The target was the RsaL-like HTH domain-containing protein from Betaproteobacteria.

Target sequence: MARKKKLDFSGIADVRKKESINQSEFWTRYGVTQSGGSRYEAGRNIPKPLSILLWLHQSGKVADKDLADALK

Starting antibody Fv, numbered sequentially along each chain: VH: QVQLVQSGAEVKKPGASVKVSCKGSGYLFILHKMHWVRQAPGQRLEWIGEIAPAFDETKYNQKFKGRVTLTVDISASTAYMELSSLRSEDTAVYYCARYAPFPGLGIWGQGTLVTVSS VL: DVVMTQSPLSLPVTPGEPASISCRSSQSLLGGGDYNFLNWYLQKPGQSPQLLIYGASKRYSGVPDRFSGSGSGTDFTLKISRVEAEDVGVYYCMQTLELPLTFGQGTKVEIK

All structures and changes in binding described here were computed, not measured.

## Variant 1

With heavy Tyr99His/light Lys58Arg, binding was predicted to be comparable to the start. Heavy Tyr99 had hydrogen-bonded to target Asp64, which the shorter histidine only grazed. Light Lys58 had rested against target Glu25; arginine made a salt bridge there but also came near the positive target Arg29. Heavy Leu31 gained contact with target Leu7. Gains and losses may have cancelled, and the start remained the current lead.

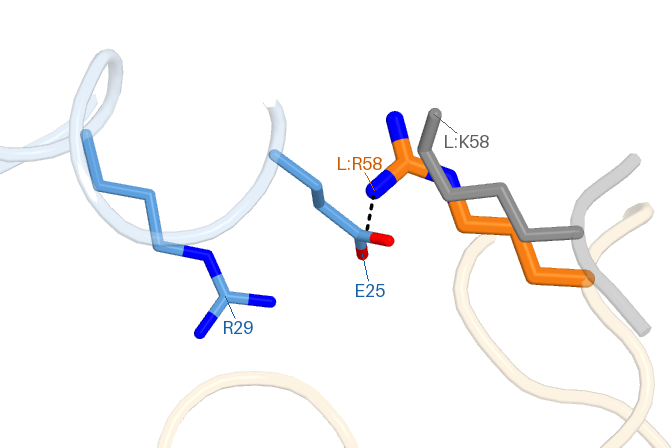
Light Lys58Arg with target Glu25 and Arg29, showing the old side chain in gray, the new in orange and target residues in blue. Here and below, any dashes link polar atoms that lie close in one sampled model; the text goes by what most predictions agree on, which may be fewer bonds.

## Variant 2

In the heavy Phe55Asn/light Lys58Tyr variant, predicted binding was far weaker than in the current lead. Heavy Phe55 had lain against target Ser59 and Lys61, and light Lys58 against target Glu25. The variant could not be placed reliably, so its contacts were unknown. Losing either the aromatic surface or the charge near the glutamate could have hurt. Neither substitution was kept.

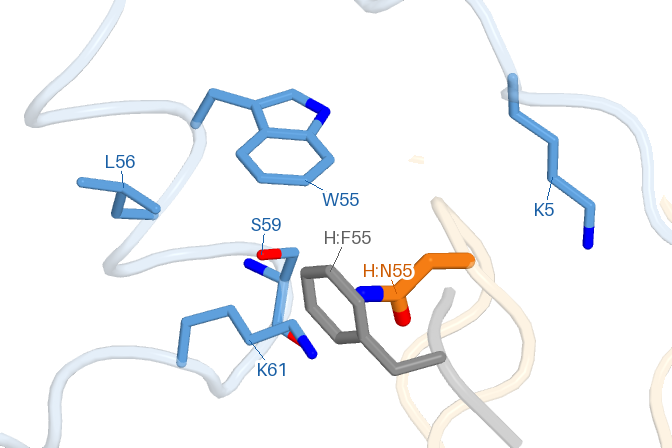
Heavy Phe55Asn with target Trp55, Ser59 and Lys61.

## Variant 3

For heavy His32Asn/Pro101Glu, the prediction was that binding deteriorated sharply, and the pair was dropped. Heavy His32 had only brushed target Glu19 and Gln58, while heavy Pro101 in CDR-H3 sat against target His57 and Gln58. No dependable complex emerged. Glutamate may have loosened the loop or been repelled by nearby target acids, though its effect was not isolated.

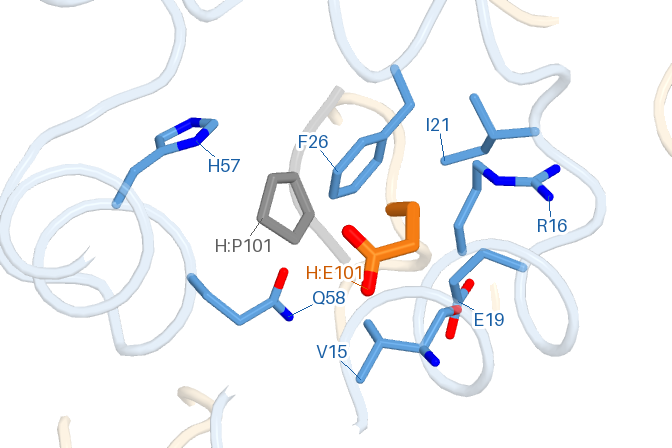
Heavy Pro101Glu, overlaid on the earlier pose, with target Glu19, His57 and Gln58.

## Variant 4

Heavy Phe55Leu/light Tyr60Ile weakened predicted binding and was set aside. Light Tyr60 had made only marginal contact with target Glu19, and the new geometry was uncertain. Leucine kept heavy position 55 hydrophobic but perhaps covered target Ser59 and Lys61 less well than the flat ring. The light substitution could also have contributed.

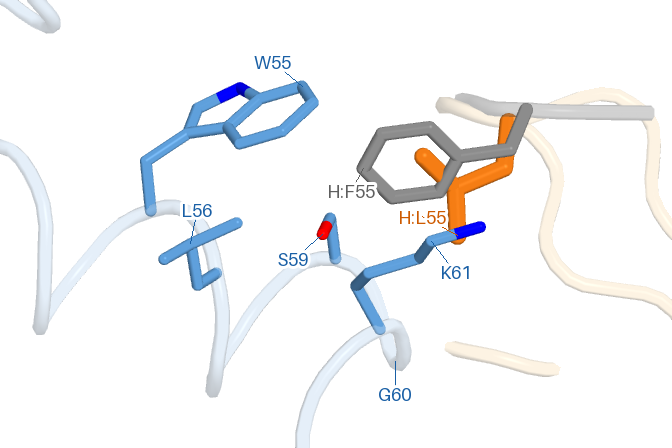
Heavy Phe55Leu beside target Trp55, Ser59 and Lys61.

## Variant 5

Within the binder, heavy Pro101Arg/light Gly32Tyr greatly decreased the computed affinity. The proline had touched target His57 and Gln58, and the backbone of light Gly32 in CDR-L1 had hydrogen-bonded to target Asp69. No trustworthy arrangement was found. Proline and glycine both favor distinctive backbone shapes, so either bulky replacement might have distorted its loop. The current lead stood.

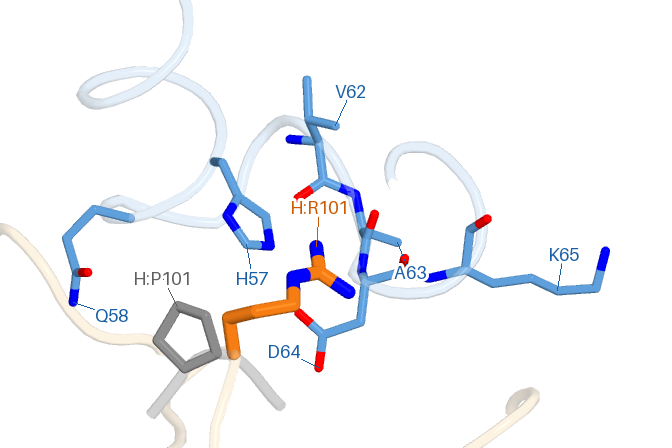
Heavy Pro101Arg, overlaid on the earlier pose, with target His57, Gln58 and Asp64.

## Variant 6

With light Phe37Pro, binding was expected to be much poorer, and the variant was discarded. The CDR-L1 phenylalanine had leaned on target Asp64 and Lys65 along a helix. The proline's placement was unresolved, but it probably removed that packing surface and may also have strained the backbone.

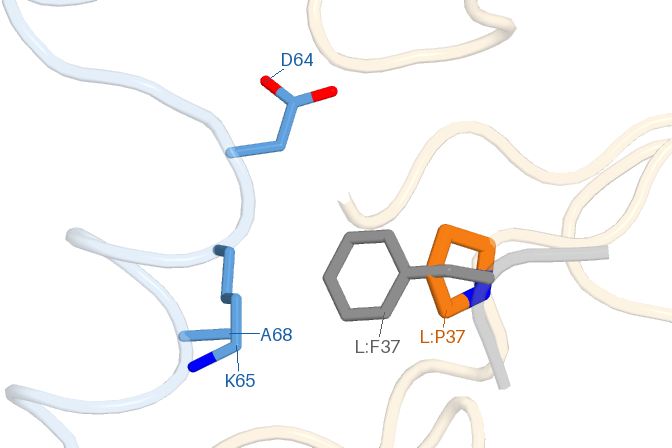
Light Phe37Pro, overlaid on the earlier pose, with target Asp64, Lys65 and Ala68.

## Variant 7

In the heavy His32Tyr/Lys33Ala variant, the modelled association was weaker than in the current lead, which was retained. Heavy Lys33 had lain across target Gly60, while heavy His32 scarcely reached target Glu19 and Gln58. New contacts could not be assigned. Alanine may have left a gap over the glycine, or tyrosine may have crowded CDR-H1.

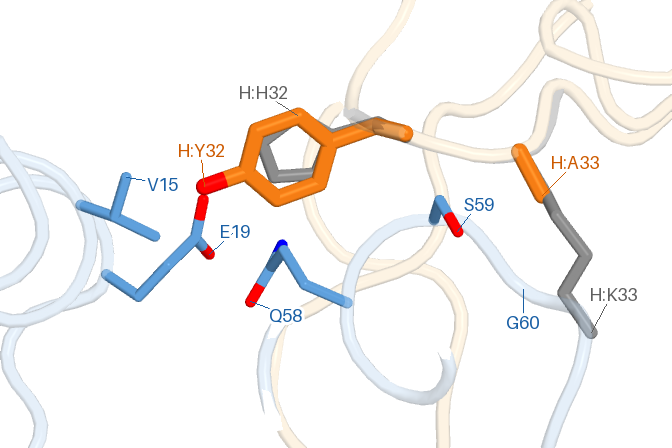
Heavy His32Tyr/Lys33Ala, overlaid on the earlier pose, with target Glu19, Gln58 and Gly60.

## Variant 8

The takeaway for heavy Lys33Glu was that predicted binding deteriorated badly, so lysine stayed. This single substitution showed that the residue facing target Gly60 mattered in its own right. Without a reliable structure the cause remained an inference: glutamate is shorter, and its negative charge could suit the nearby backbone carbonyls poorly.

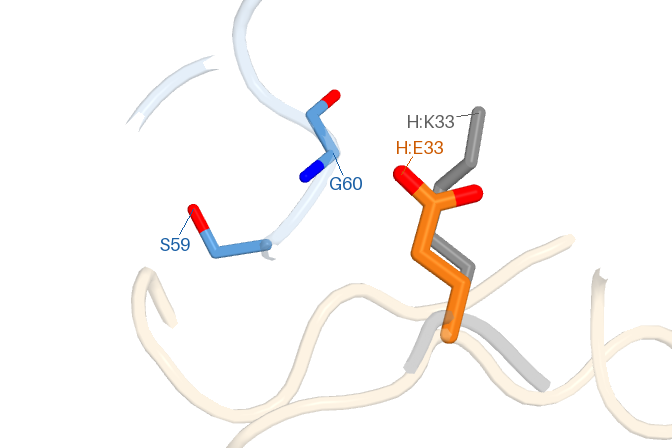
Heavy Lys33Glu, overlaid on the earlier pose, with target Ser59 and Gly60.

## Variant 9

Heavy Pro101Leu/light Gly32Val greatly weakened modelled binding and was not kept. Whether the old contacts with target His57, Gln58 and Asp69 survived was unclear. Acidic, basic and hydrophobic replacements of heavy Pro101 had now all fared poorly, suggesting a need for its ring, although each had come with a second substitution.

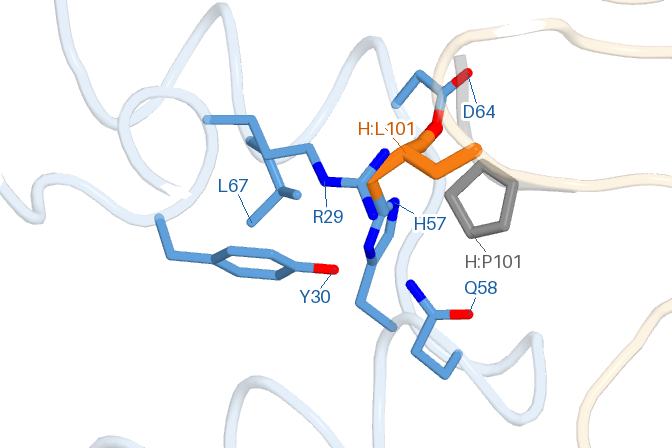
Heavy Pro101Leu with target His57, Gln58 and Asp64.

## Variant 10

The light Gly32Ser change decreased the binder's predicted affinity, and glycine was retained. The complex was too uncertain to interpret. In principle, serine could make the same backbone hydrogen bond to target Asp69, so the loss suggested that even a small side chain lacked room or disfavored the loop's conformation.

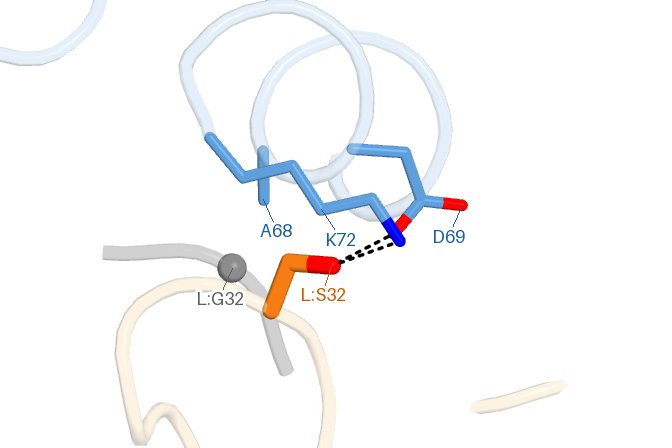
Light Gly32Ser with target Ala68, Asp69 and Lys72.

## Variant 11

With heavy Arg98Asn, binding was predicted to be poorer, leaving the current lead unchanged. The arginine, at the base of CDR-H3, had formed a salt bridge with target Glu19. No firm placement was obtained, but a short, neutral asparagine presumably supplied neither the reach nor the charge for that pairing.

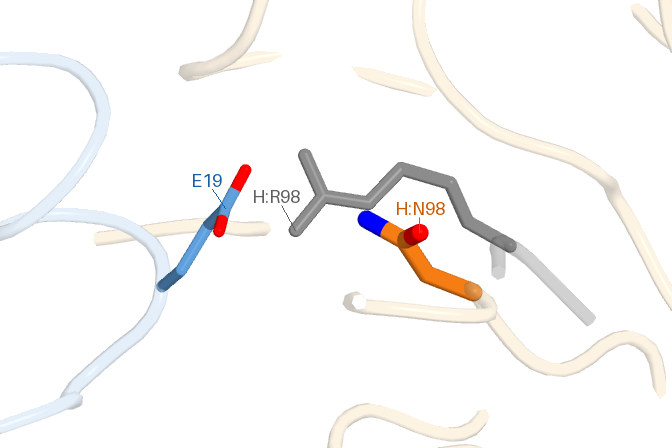
Heavy Arg98Asn with target Glu19.

## Variant 12

In the heavy Lys33Leu/light Gly32Met variant, computed binding was far weaker than in the current lead, and the pair was dropped. The original residues had met target Gly60 and Asp69, respectively; their replacements could not be located with confidence. Each position had already proved sensitive alone, so both may have contributed.

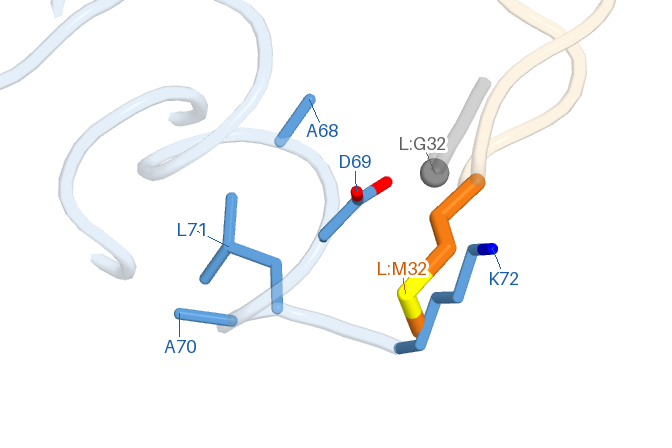
Light Gly32Met, overlaid on the earlier pose, with target Ala68, Asp69 and Lys72.

## Variant 13

For heavy Leu28Asp, the prediction was that binding improved. The CDR-H1 leucine had made no consistent target contact, whereas aspartate just reached target Lys5. Heavy Tyr99 also gained packing against target Asp64. The faint new contact explained little, but exchanging an unengaged hydrophobic group for an acid near the target's basic N-terminus may have added electrostatic attraction. This variant became the current lead.

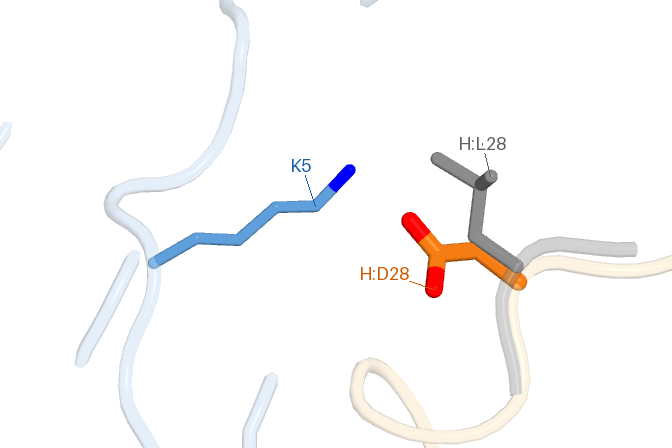
Heavy Leu28Asp with target Lys5.

## Variant 14

Heavy Ala54Tyr weakened predicted binding relative to the new lead. The CDR-H2 alanine had nestled against target Trp55. Tyrosine kept that contact, reached target Ser59, and hydrogen-bonded to the backbone of target Lys5 and, through its own backbone, to target Lys4. Elsewhere, heavy Phe102 met target Leu67 and light Tyr60 hydrogen-bonded to target Glu19, but heavy Tyr99 lost its packing against target Asp64.

These mostly added contacts did not explain the result; the large ring may have shifted the overall fit. Alanine was kept.

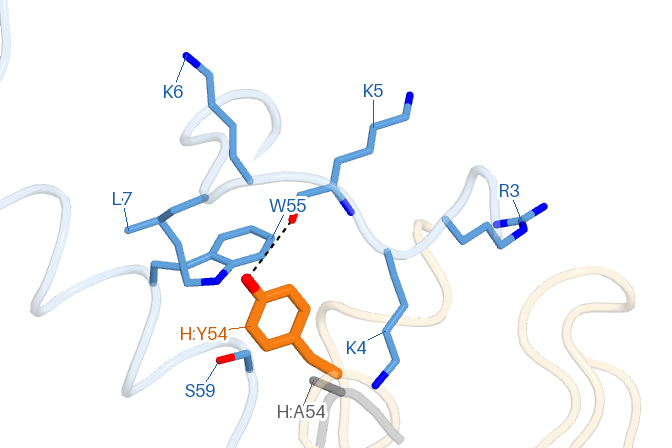
Heavy Ala54Tyr with target Lys4, Lys5, Trp55 and Ser59.

## Variant 15

Within the binder, heavy Gly106Asn/light Gly33Leu increased the computed affinity. Heavy Gly106 had lacked a stable target contact, and asparagine added a hydrogen bond to target Glu19. Light Gly33 had only skimmed target Ala68, whereas leucine settled against target Arg29, Ala68 and Leu71, whose aliphatic portions plausibly suited it. Either substitution could have driven the gain, and both joined heavy Asp28 in the current lead.

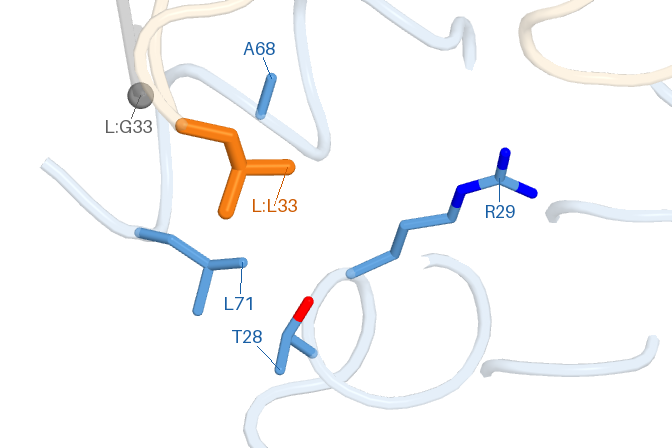
Light Gly33Leu with target Arg29, Ala68 and Leu71.

## Variant 16

With heavy Pro103Ile/light Leu97Tyr, binding was expected to be better. Heavy Pro103 had touched target Ile21; isoleucine kept this hydrophobic pairing and extended to target Glu19. Light Tyr97 lay against target Lys65 as leucine had, perhaps offering its long side chain a broader face. Hydrogen bonds from light Tyr54 to target Glu25 and from light Ser61 to target Ser20 disappeared. Better packing at either substituted site may have outweighed those losses, and both substitutions were kept.

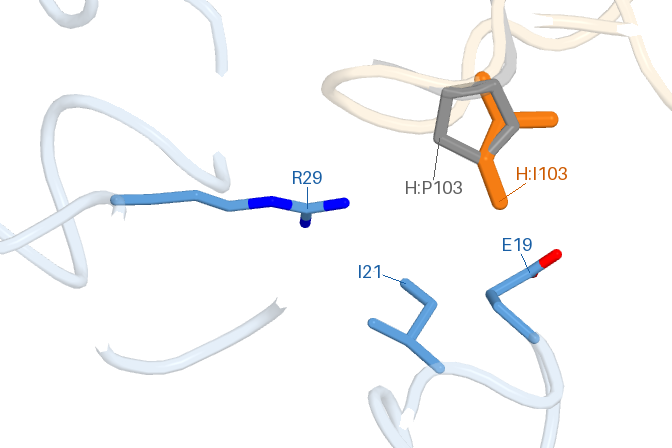
Heavy Pro103Ile with target Glu19, Ile21 and Arg29.

## Final design

Variant 16 was the best overall, carrying heavy Leu28Asp/Pro103Ile/Gly106Asn and light Gly33Leu/Leu97Tyr. It was predicted to bind far better than the start, with moderate confidence in the modelled interface.

Final sequence: VH: QVQLVQSGAEVKKPGASVKVSCKGSGYDFILHKMHWVRQAPGQRLEWIGEIAPAFDETKYNQKFKGRVTLTVDISASTAYMELSSLRSEDTAVYYCARYAPFIGLNIWGQGTLVTVSS VL: DVVMTQSPLSLPVTPGEPASISCRSSQSLLGGLDYNFLNWYLQKPGQSPQLLIYGASKRYSGVPDRFSGSGSGTDFTLKISRVEAEDVGVYYCMQTYELPLTFGQGTKVEIK

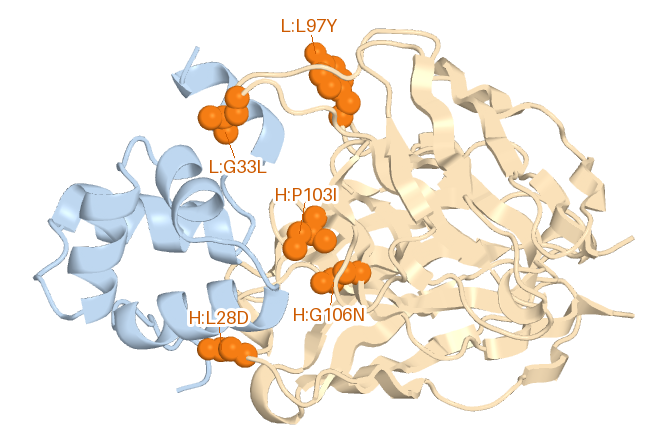
The final complex, with the target in pale blue, the binder in pale orange and side chains that differ from the start as orange spheres.

## What the predictions favored

The favored interface centered on CDR-H3. Heavy Pro101 and Phe102 supplied rings against the target helices around His57 and Asp64, with heavy Tyr99 hydrogen-bonding to the latter. Target Glu19 was best served by a long cation at heavy 98. Around this center, the predictions favored lysine at heavy 33 over target Gly60, phenylalanine at light 37 against target Asp64 and Lys65, and probably an aromatic ring at heavy 55 beside target Ser59 and Lys61.

Predicted gains came with an acid at heavy 28 near target Lys5 and, in paired substitutions only, a hydrogen-bond donor at heavy 106, branched hydrophobic residues at light 33 and heavy 103, and an aromatic residue at light 97.

The predictions argued against reversing the charge at heavy 33, neutralizing heavy 98, putting proline at light 37, adding a side chain at light 32 and, less certainly, replacing heavy Pro101. They also favored a small residue at heavy 54 against target Trp55, where a bulky ring made more contacts yet fared worse.